Student: How does a small binder grip a site made largely of exposed strands, where greasy side chains lie among charges and backbone groups that water already satisfies? My target is eukaryotic translation initiation factor 5A, and the binder has 73 residues.

Target: MTEVETFESAGEVAEKTYPIRAGEVKKGMIVMLKGFPCKVIEVTTSKTGKHGHAKANITGLDIFTGAKKVDISPTSHNMTAPFVTVSSYTLLDVSEDGFCSLMDEAGETREDLKCPDSNSPDSELGDKIRAALEAGKDVSVTVTKAMDSEVITDYKEQDAA

Starting binder: QSYDEFFSSKKLTAEEVVERIKAQPKFSGVEAEEKDGFLEIRFKKYTIAIPIEVLNENTLDYLIEILDELRKQ

This is the structural model for those sequences.
């Protein structure tokens, strides 16, 4: 009798997850590696010996710190993937402490997210955002949310009207 | 819930998922697009991206719960 493995996806919506087989993980997906939400940058598959079980070697970057994480699991092994939500905000200002003043479509503001630094997955992103703002451009940022954590992951600029 | 139950849940196509979501009037503003093996669901300022490969009755239920929470924000 095969042991029945279970998972829990209960709790608040911001922490919802779904299972995925290691063998179905592909580059660009966000999965939990070593307990952290990581964007997959590389997947390789190997077999041990002639009749060995296939294993997936999954490499990802922590979406918050940029730290590299690796997981090697049988392709049939069950992994956890968070639901990922992205949203767009107008960037009003970046404070001296590095916090972004962001405004949504309804005009509501938030100041709790930091401008990315050089340790983020995109090491130049924070500098580009600041340069665009200093140049007087209209700047919007993309915020990625997973596992009740949020980070600025992209930006877009336009010449001010 | 067991992994076997989740993975054996009825598979749904991206079209079926979108149809089921849009059938609910509270989600009338939802737009959806398939891109690079993902289903992207746009609602208000939010976008949810999920691999098409994992779409089934369970992930649909999770998506609806998420959309309902986002609707209230």
């Amino acid at each position: 009798m095969t042991e029945v493995e279970t998972f829990e996806s209960a709790g608040e919506v911001a922490e919802k997850t779904y299972p995925i087989r290691a063998g179905e993980v592909k580059k660009g997906m966000i999965v939990m590696l070593k307990g952290f939400p990581c964007k997959v940058i590389e997947v390789t598959t190997s077999k041990t010996g002639k009749h060995g079980h296939a294993k997936a070697n999954i490499t990802g970057l922590d979406i918050f710190t940029g730290a590299k994480k690796v997981d090697i699991s049988p392709t049939s092994h069950n992994m956890t993937a968070p639901f990922v939500t992205v949203s767009s905000y107008t960037l009003l200002d970046v404070s001296e402490d590095g916090f972004c003043s962001l405004m949504d479509e309804a005009g509501e503001t938030r100041e709790d997210l930091k401008c990315p630094d050089s340790n983020s997955p995109d090491s130049e992103l924070g500098d580009k955002i600041r340069a665009a703002l200093e140049a007087g451009k209209d700047v919007s940022v993309t915020v990625t949310k997973a596992m009740d954590s949020e980070v600025i992951t992209d930006y877009k600029e336009q010449d001010a009207a | 819930q067991s992994y076997d139950e989740f993975f054996s849940s009825k598979k749904l196509t991206a079209e079926e998922v979108v149809e089921r979501i849009k059938a609910q009037p509270k989600f009338s503003g939802v737009e959806a697009e398939e891109k690079d093996g993902f289903l992207e669901i746009r609602f208000k300022k939010y976008t949810i991206a999920i691999p098409i490969e994992v779409l089934n009755e369970n992930t649909l239920d999770y998506l609806i719960e998420i959309l309902d929470e986002l609707r209230k924000q």

Tutor: It has to replace that water with well-fitted surfaces and hydrogen bonds. All the structures and binding effects here come from computation, not measurement. Each variant is compared with the parent, the best design so far, and mutations are always in the binder.

Student: Does Phe7→Leu with Leu63→Tyr weaken or strengthen the association?

Tutor: It is predicted to weaken it greatly, leaving no reliable bound structure. In the parent, Phe7 of the first helix covers target Pro19, Ile20 and Arg21, while Leu63 of the third meets target Phe83. Leucine may cover too little, or tyrosine may crowd its neighbours.

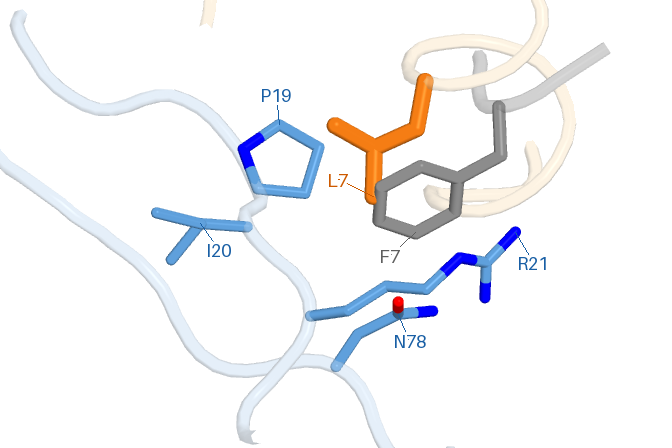
Phe7→Leu near target Pro19, Ile20 and Arg21, with the old side chain gray, the new one orange and target residues blue. Here and below, any dashes link polar atoms that lie close in one sampled model; only those that persist from model to model count as bonds in the text.

Student: What do you predict for Ile48→Val?

Tutor: Probably no change in engagement, so the parent stays. Either side chain on this third-strand position only grazes target Val84 and Thr85, so the lost carbon seems to matter little.

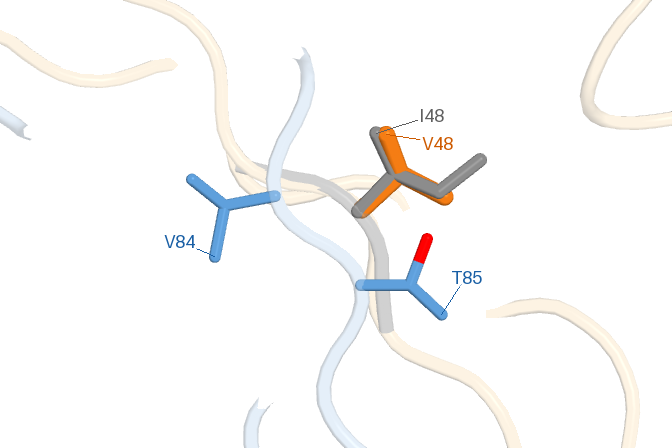
Ile48→Val beside target Val84 and Thr85.

Student: How do Gln1→Asn and Val54→Trp affect affinity?

Tutor: Predicted affinity falls sharply, and the binder finds no convincing placement. Gln1 originally makes a backbone hydrogen bond with target Phe7, and Val54, in a loop, nestles against target Tyr18 and Ile20. Tryptophan may be too large there, though it isn't tested alone.

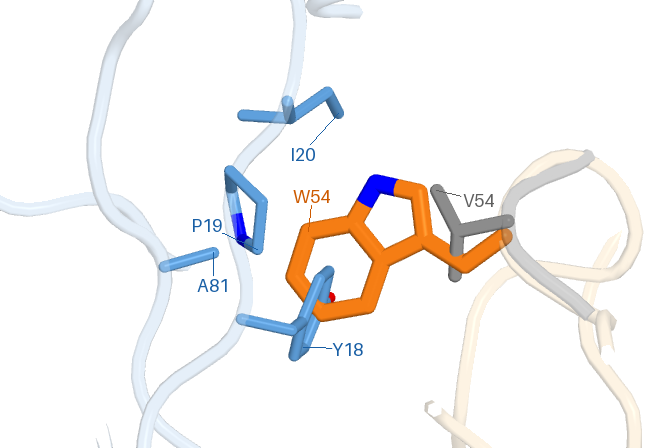
Val54→Trp laid onto the parent's pose, near target Tyr18 and Ile20.

Student: Is Glu65→Trp with Leu70→Thr better, worse or a tie?

Tutor: Far worse, by prediction. Glu65's salt bridge to target Lys16 gives way to a tryptophan that only brushes target Glu15, and position 70 loses its light touch on target Thr85. Binder Ile66 and Glu69 also leave target Val13, suggesting that this end of the third helix loosens.

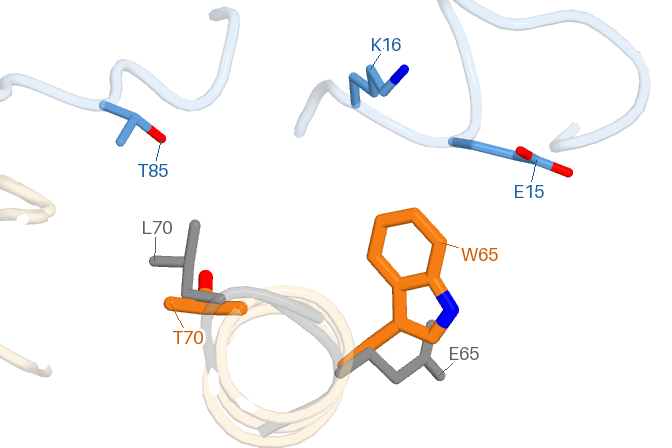
Glu65→Trp and Leu70→Thr with target Glu15, Lys16 and Thr85.

Student: Is binding gained or reduced with Ile48→Val, Ile50→Arg and Val54→Thr?

Tutor: Heavily reduced in the prediction, with no trustworthy complex. Val48 is tolerated alone, which points toward the other two. Ile50 and Val54 cover the target's nonpolar patch of Tyr18, Ile20 and Phe83, where burying a charge or a hydroxyl is probably costly.

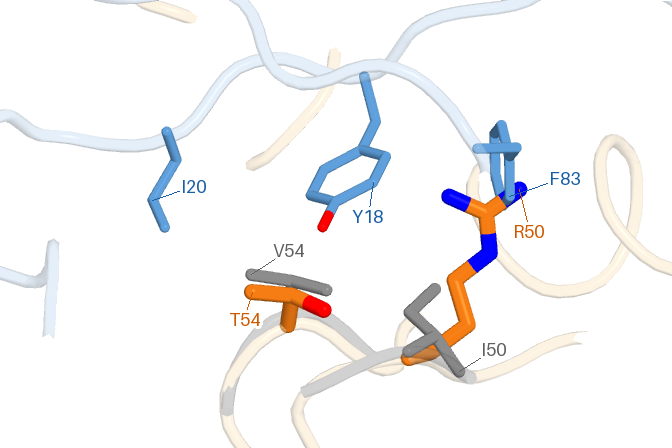
Ile50→Arg and Val54→Thr laid onto the parent's pose, by target Tyr18, Ile20 and Phe83.

Student: Do Ser2→Leu and Tyr62→Ala favour binding or disfavour it?

Tutor: Neither, the predictions suggest. Position 2 loses faint contacts, and Ala62 keeps target Phe83 while giving up target Ser9 and Lys16. The binder's backbone bonds to target Glu5 and Phe7 also go. New packing by binder Pro51 and Thr59 may compensate.

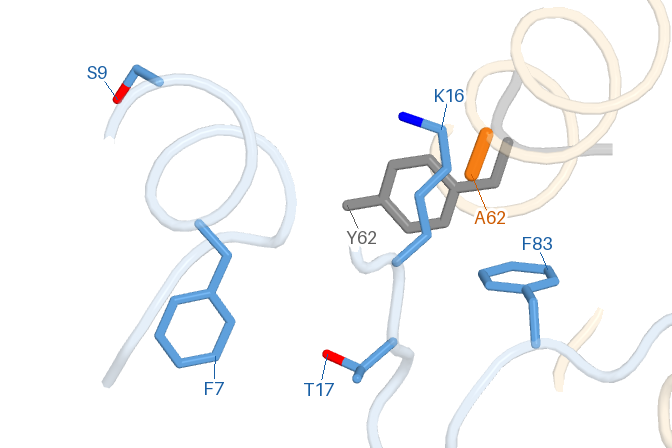
Tyr62→Ala near target Ser9, Lys16 and Phe83.

Student: Does Lys45→Asn weaken or strengthen the association?

Tutor: It is expected to do neither. This loop lysine lies against target Ser87 and Tyr89 and forms a salt bridge with target Asp104. Asparagine instead hydrogen-bonds to the backbone of target Ser88, apparently an even trade.

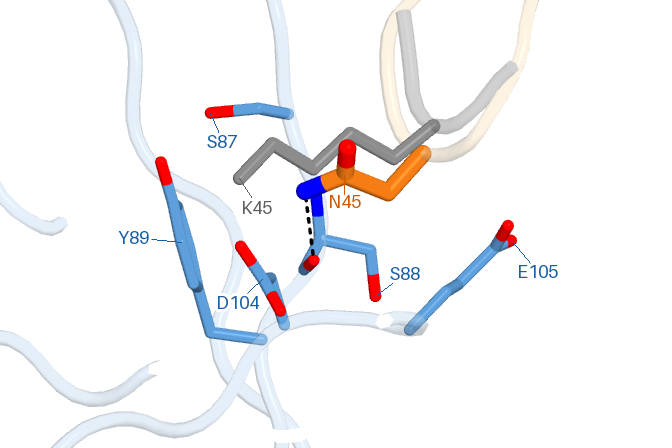
Lys45→Asn among target Ser87, Ser88, Tyr89 and Asp104.

Student: And your prediction for Lys45→Glu?

Tutor: Probably weaker engagement. Glutamate puts a negative charge near target Asp104 and against target Glu105. Since asparagine drops the salt bridge harmlessly, repulsion is the likelier explanation.

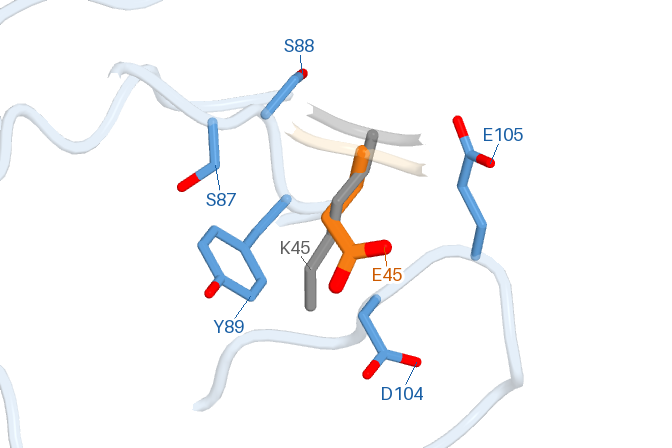
Lys45→Glu near target Asp104 and Glu105.

Student: What happens to affinity with Asp4→Glu, Lys45→Asn and Thr47→Met?

Tutor: Computed affinity increases, and this becomes the parent. Asn45 again bonds to target Ser88, and Met47 keeps threonine's backbone bond and packing with target Val86. Glu4 makes no lasting contact, where aspartate grazed target Arg21. Binder Phe6 now reaches target Tyr18, and binder Thr59 reaches target Phe83, but no single mutation can take the credit.

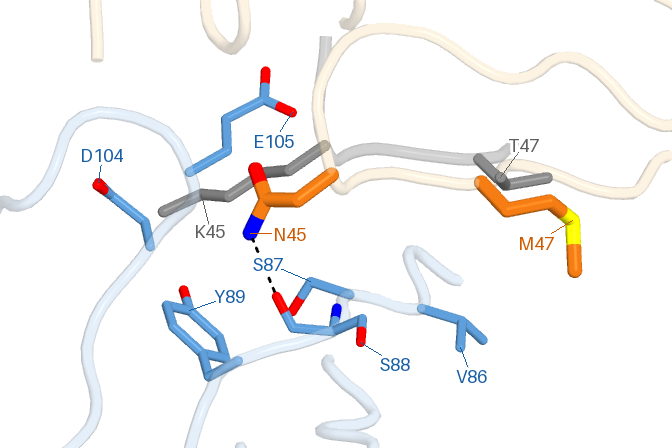
Lys45→Asn and Thr47→Met near target Val86, Ser88 and Asp104.

Student: How would you tag Thr59→Met?

Tutor: Better, as modelled, and it is carried forward. Both residues contact target Tyr18 and Phe83 from the third helix. Methionine is longer, flexible and has no hydroxyl, so it plausibly fits those rings more closely, even though binder Phe6 and Ile50 lose Tyr18.

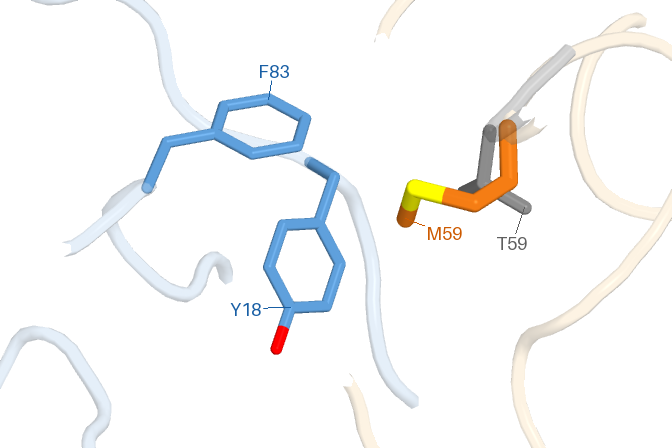
Thr59→Met against target Tyr18 and Phe83.

Student: Is binding gained or reduced with Tyr3→Trp and Met47→Arg?

Tutor: Reduced, according to the prediction. Trp3 keeps target Glu5, Pro19 and Asn78 but loses tyrosine's backbone bond to Glu5 and its packing on target Thr6, Phe7 and Thr80. Arg47 retains the bond to target Val86 and adds one to target Ser88, yet the pair is a net loss.

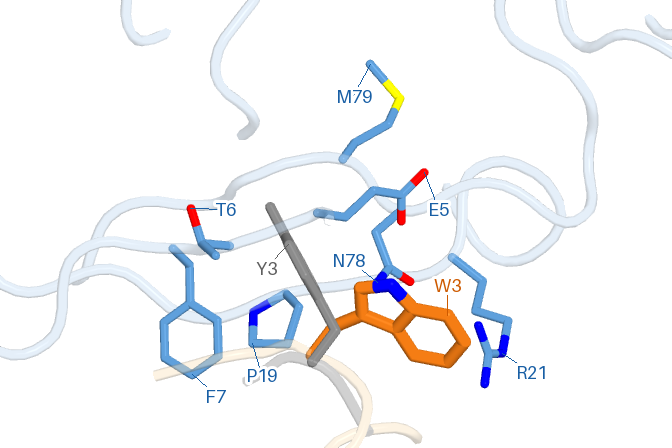
Tyr3→Trp near target Glu5, Pro19 and Asn78.

Student: Does Phe6→Ile favour binding or disfavour it?

Tutor: It strongly disfavours it in the model. Isoleucine still touches target Pro19 but loses target Phe7, and binder Gln1 detaches too. A flat ring probably suits the proline, and supports the first helix, better than a branched chain does.

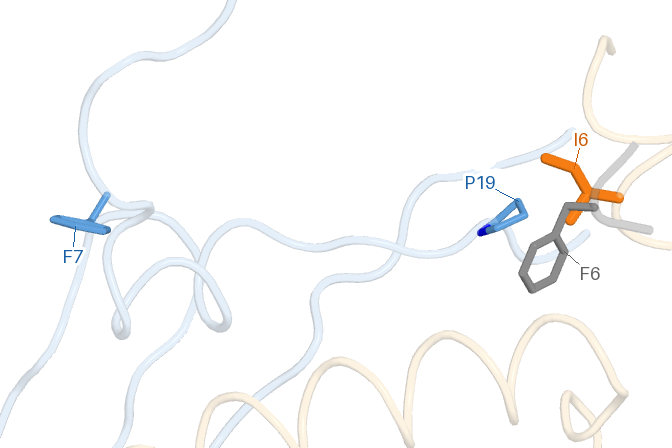
Phe6→Ile beside target Phe7 and Pro19.

Student: Do Tyr3→Arg, Lys44→Tyr and Val54→Trp weaken or strengthen the association?

Tutor: They are predicted to weaken it severely, and no dependable pose emerges. In the parent, Tyr3 spreads over target residues including Pro19 and Asn78, while Lys44 only skims target Glu105. Both variants with Trp54 lose their pose, which suggests crowding at target Tyr18 and Ile20 without proving it.

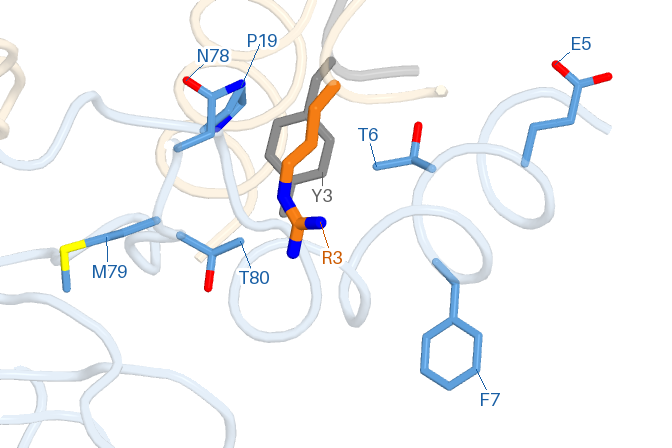
Tyr3→Arg near target Glu5, Pro19 and Asn78.

Student: What should follow from Tyr3→Asp with Tyr62→Arg?

Tutor: Probably stronger engagement, and this is the new parent. Asp3 releases the target's N-terminal stretch but keeps target Pro19 and hydrogen-bonds to target Asn78. Arg62 leaves target Phe7, stays on target Phe83, reaches target Glu15 and bonds to the backbone of target Thr17. Either new polar anchor could help, as could binder Phe6 regaining target Tyr18.

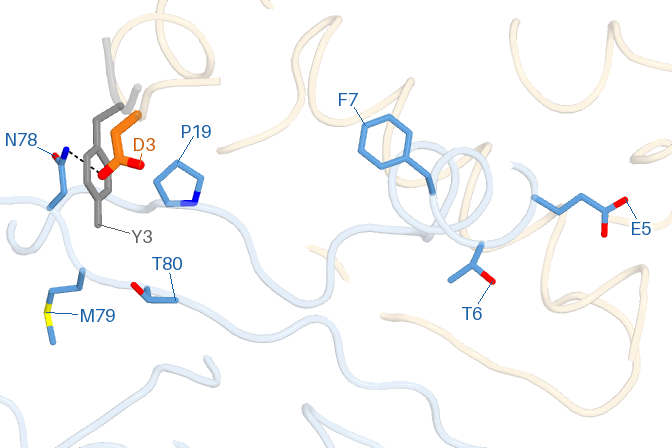
Tyr3→Asp near target Pro19 and Asn78.

Student: How is affinity affected by Asp3→Val, Tyr46→Ile and Ile66→Thr?

Tutor: Modelled affinity decreases. Val3 loses target Pro19 and the hydrogen bond to target Asn78. Ile46 keeps target Thr85 but no longer spans to target Ser87. Thr66 stays on target Phe83 and bonds to the backbone of target Glu15, while binder Arg62 loses that residue. The cost could lie with any of them.

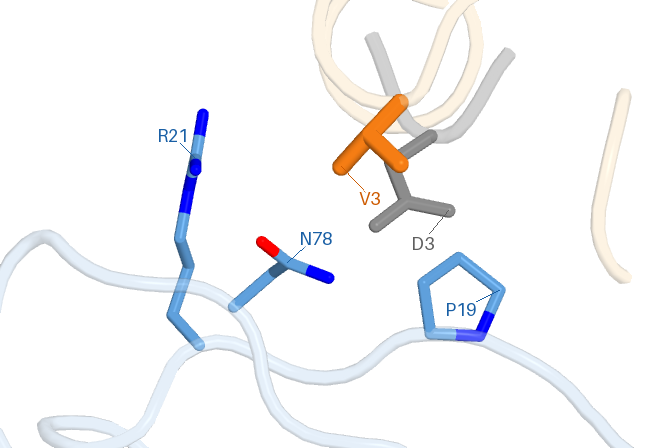
Asp3→Val near target Pro19, Arg21 and Asn78.

Student: Is Met47→Thr better, worse or a tie?

Tutor: A predicted tie, so methionine stays. Threonine loses the packing on target Val86 but keeps the backbone bond, suggesting that strand pairing matters more here than the side chain.

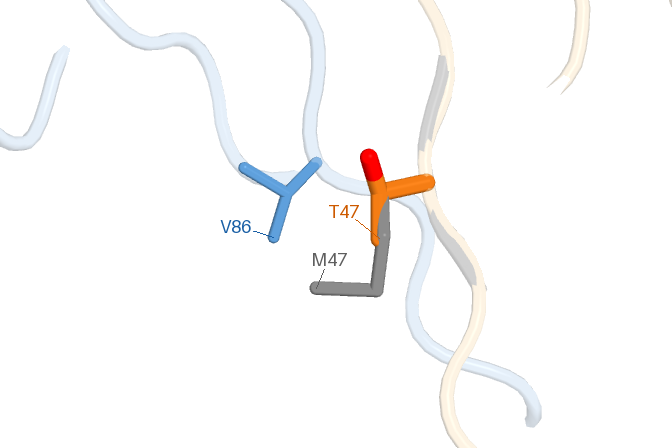
Met47→Thr beside target Val86.

Student: Is binding gained or reduced with Val54→Phe, Met59→Trp and Arg62→Ser?

Tutor: Greatly reduced, the predictions say. Phe54 shifts off target Tyr18 toward target Glu24 and Met29, Trp59 keeps methionine's partners, and Ser62 loses target Glu15 and Thr17. Binder Phe38 also loses target Met29, and binder Ile50 swaps target Phe83 for Tyr18. Two bulkier rings may distort the fit, though the serine could contribute.

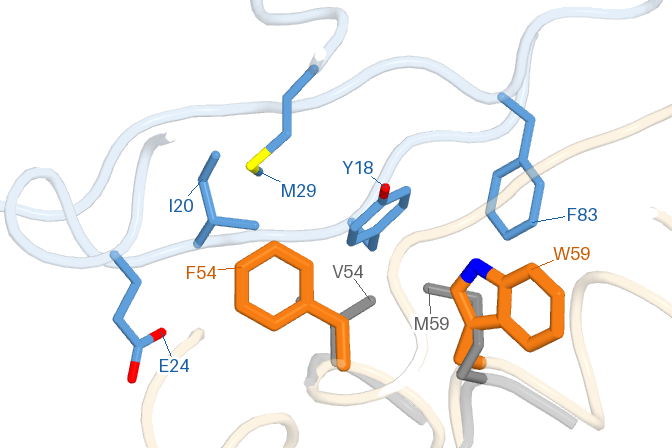
Val54→Phe and Met59→Trp among target Tyr18, Ile20, Met29 and Phe83.

Student: Which design is best overall?

Tutor: The one carrying Tyr3→Asp, Asp4→Glu, Lys45→Asn, Thr47→Met, Thr59→Met and Tyr62→Arg. It is predicted to bind far better than the start, with a confidently modelled interface in which Glu4 forms a salt bridge with target Arg21.

Final binder: QSDEEFFSSKKLTAEEVVERIKAQPKFSGVEAEEKDGFLEIRFKNYMIAIPIEVLNENMLDRLIEILDELRKQ

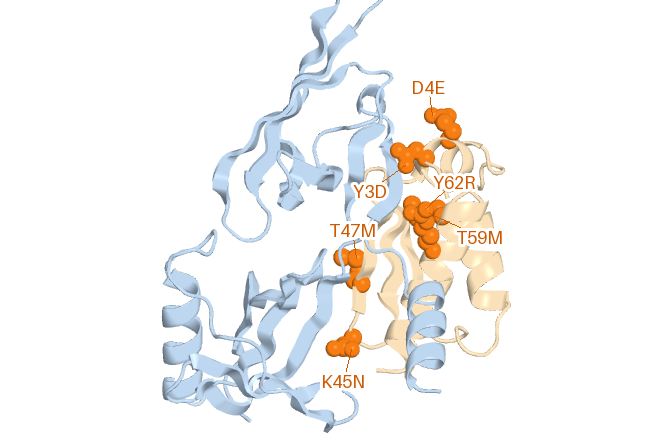
The final complex, with the target pale blue, the binder pale orange and the changed side chains as orange spheres.

Student: So what does this target want from a binder?

Tutor: The predictions favour moderately sized nonpolar side chains over target Tyr18, Ile20 and Phe83, supplied by binder Ile50, Val54, Met59 and Ile66. They favour rings at binder positions 6 and 7 over target Pro19, with the clearest evidence for Phe6. Binder positions 45 and 47 pair with the backbone of target Ser88 and Val86, with Tyr46 lying along that strand. At the rim, Asp3 and Arg62 are favoured as a pair, bonding to target Asn78 and Thr17.

They disfavour an acid at binder position 45 and isoleucine at 6. On the evidence of combined mutations only, they also warn against a charge at 50 and bulky or polar residues at 54.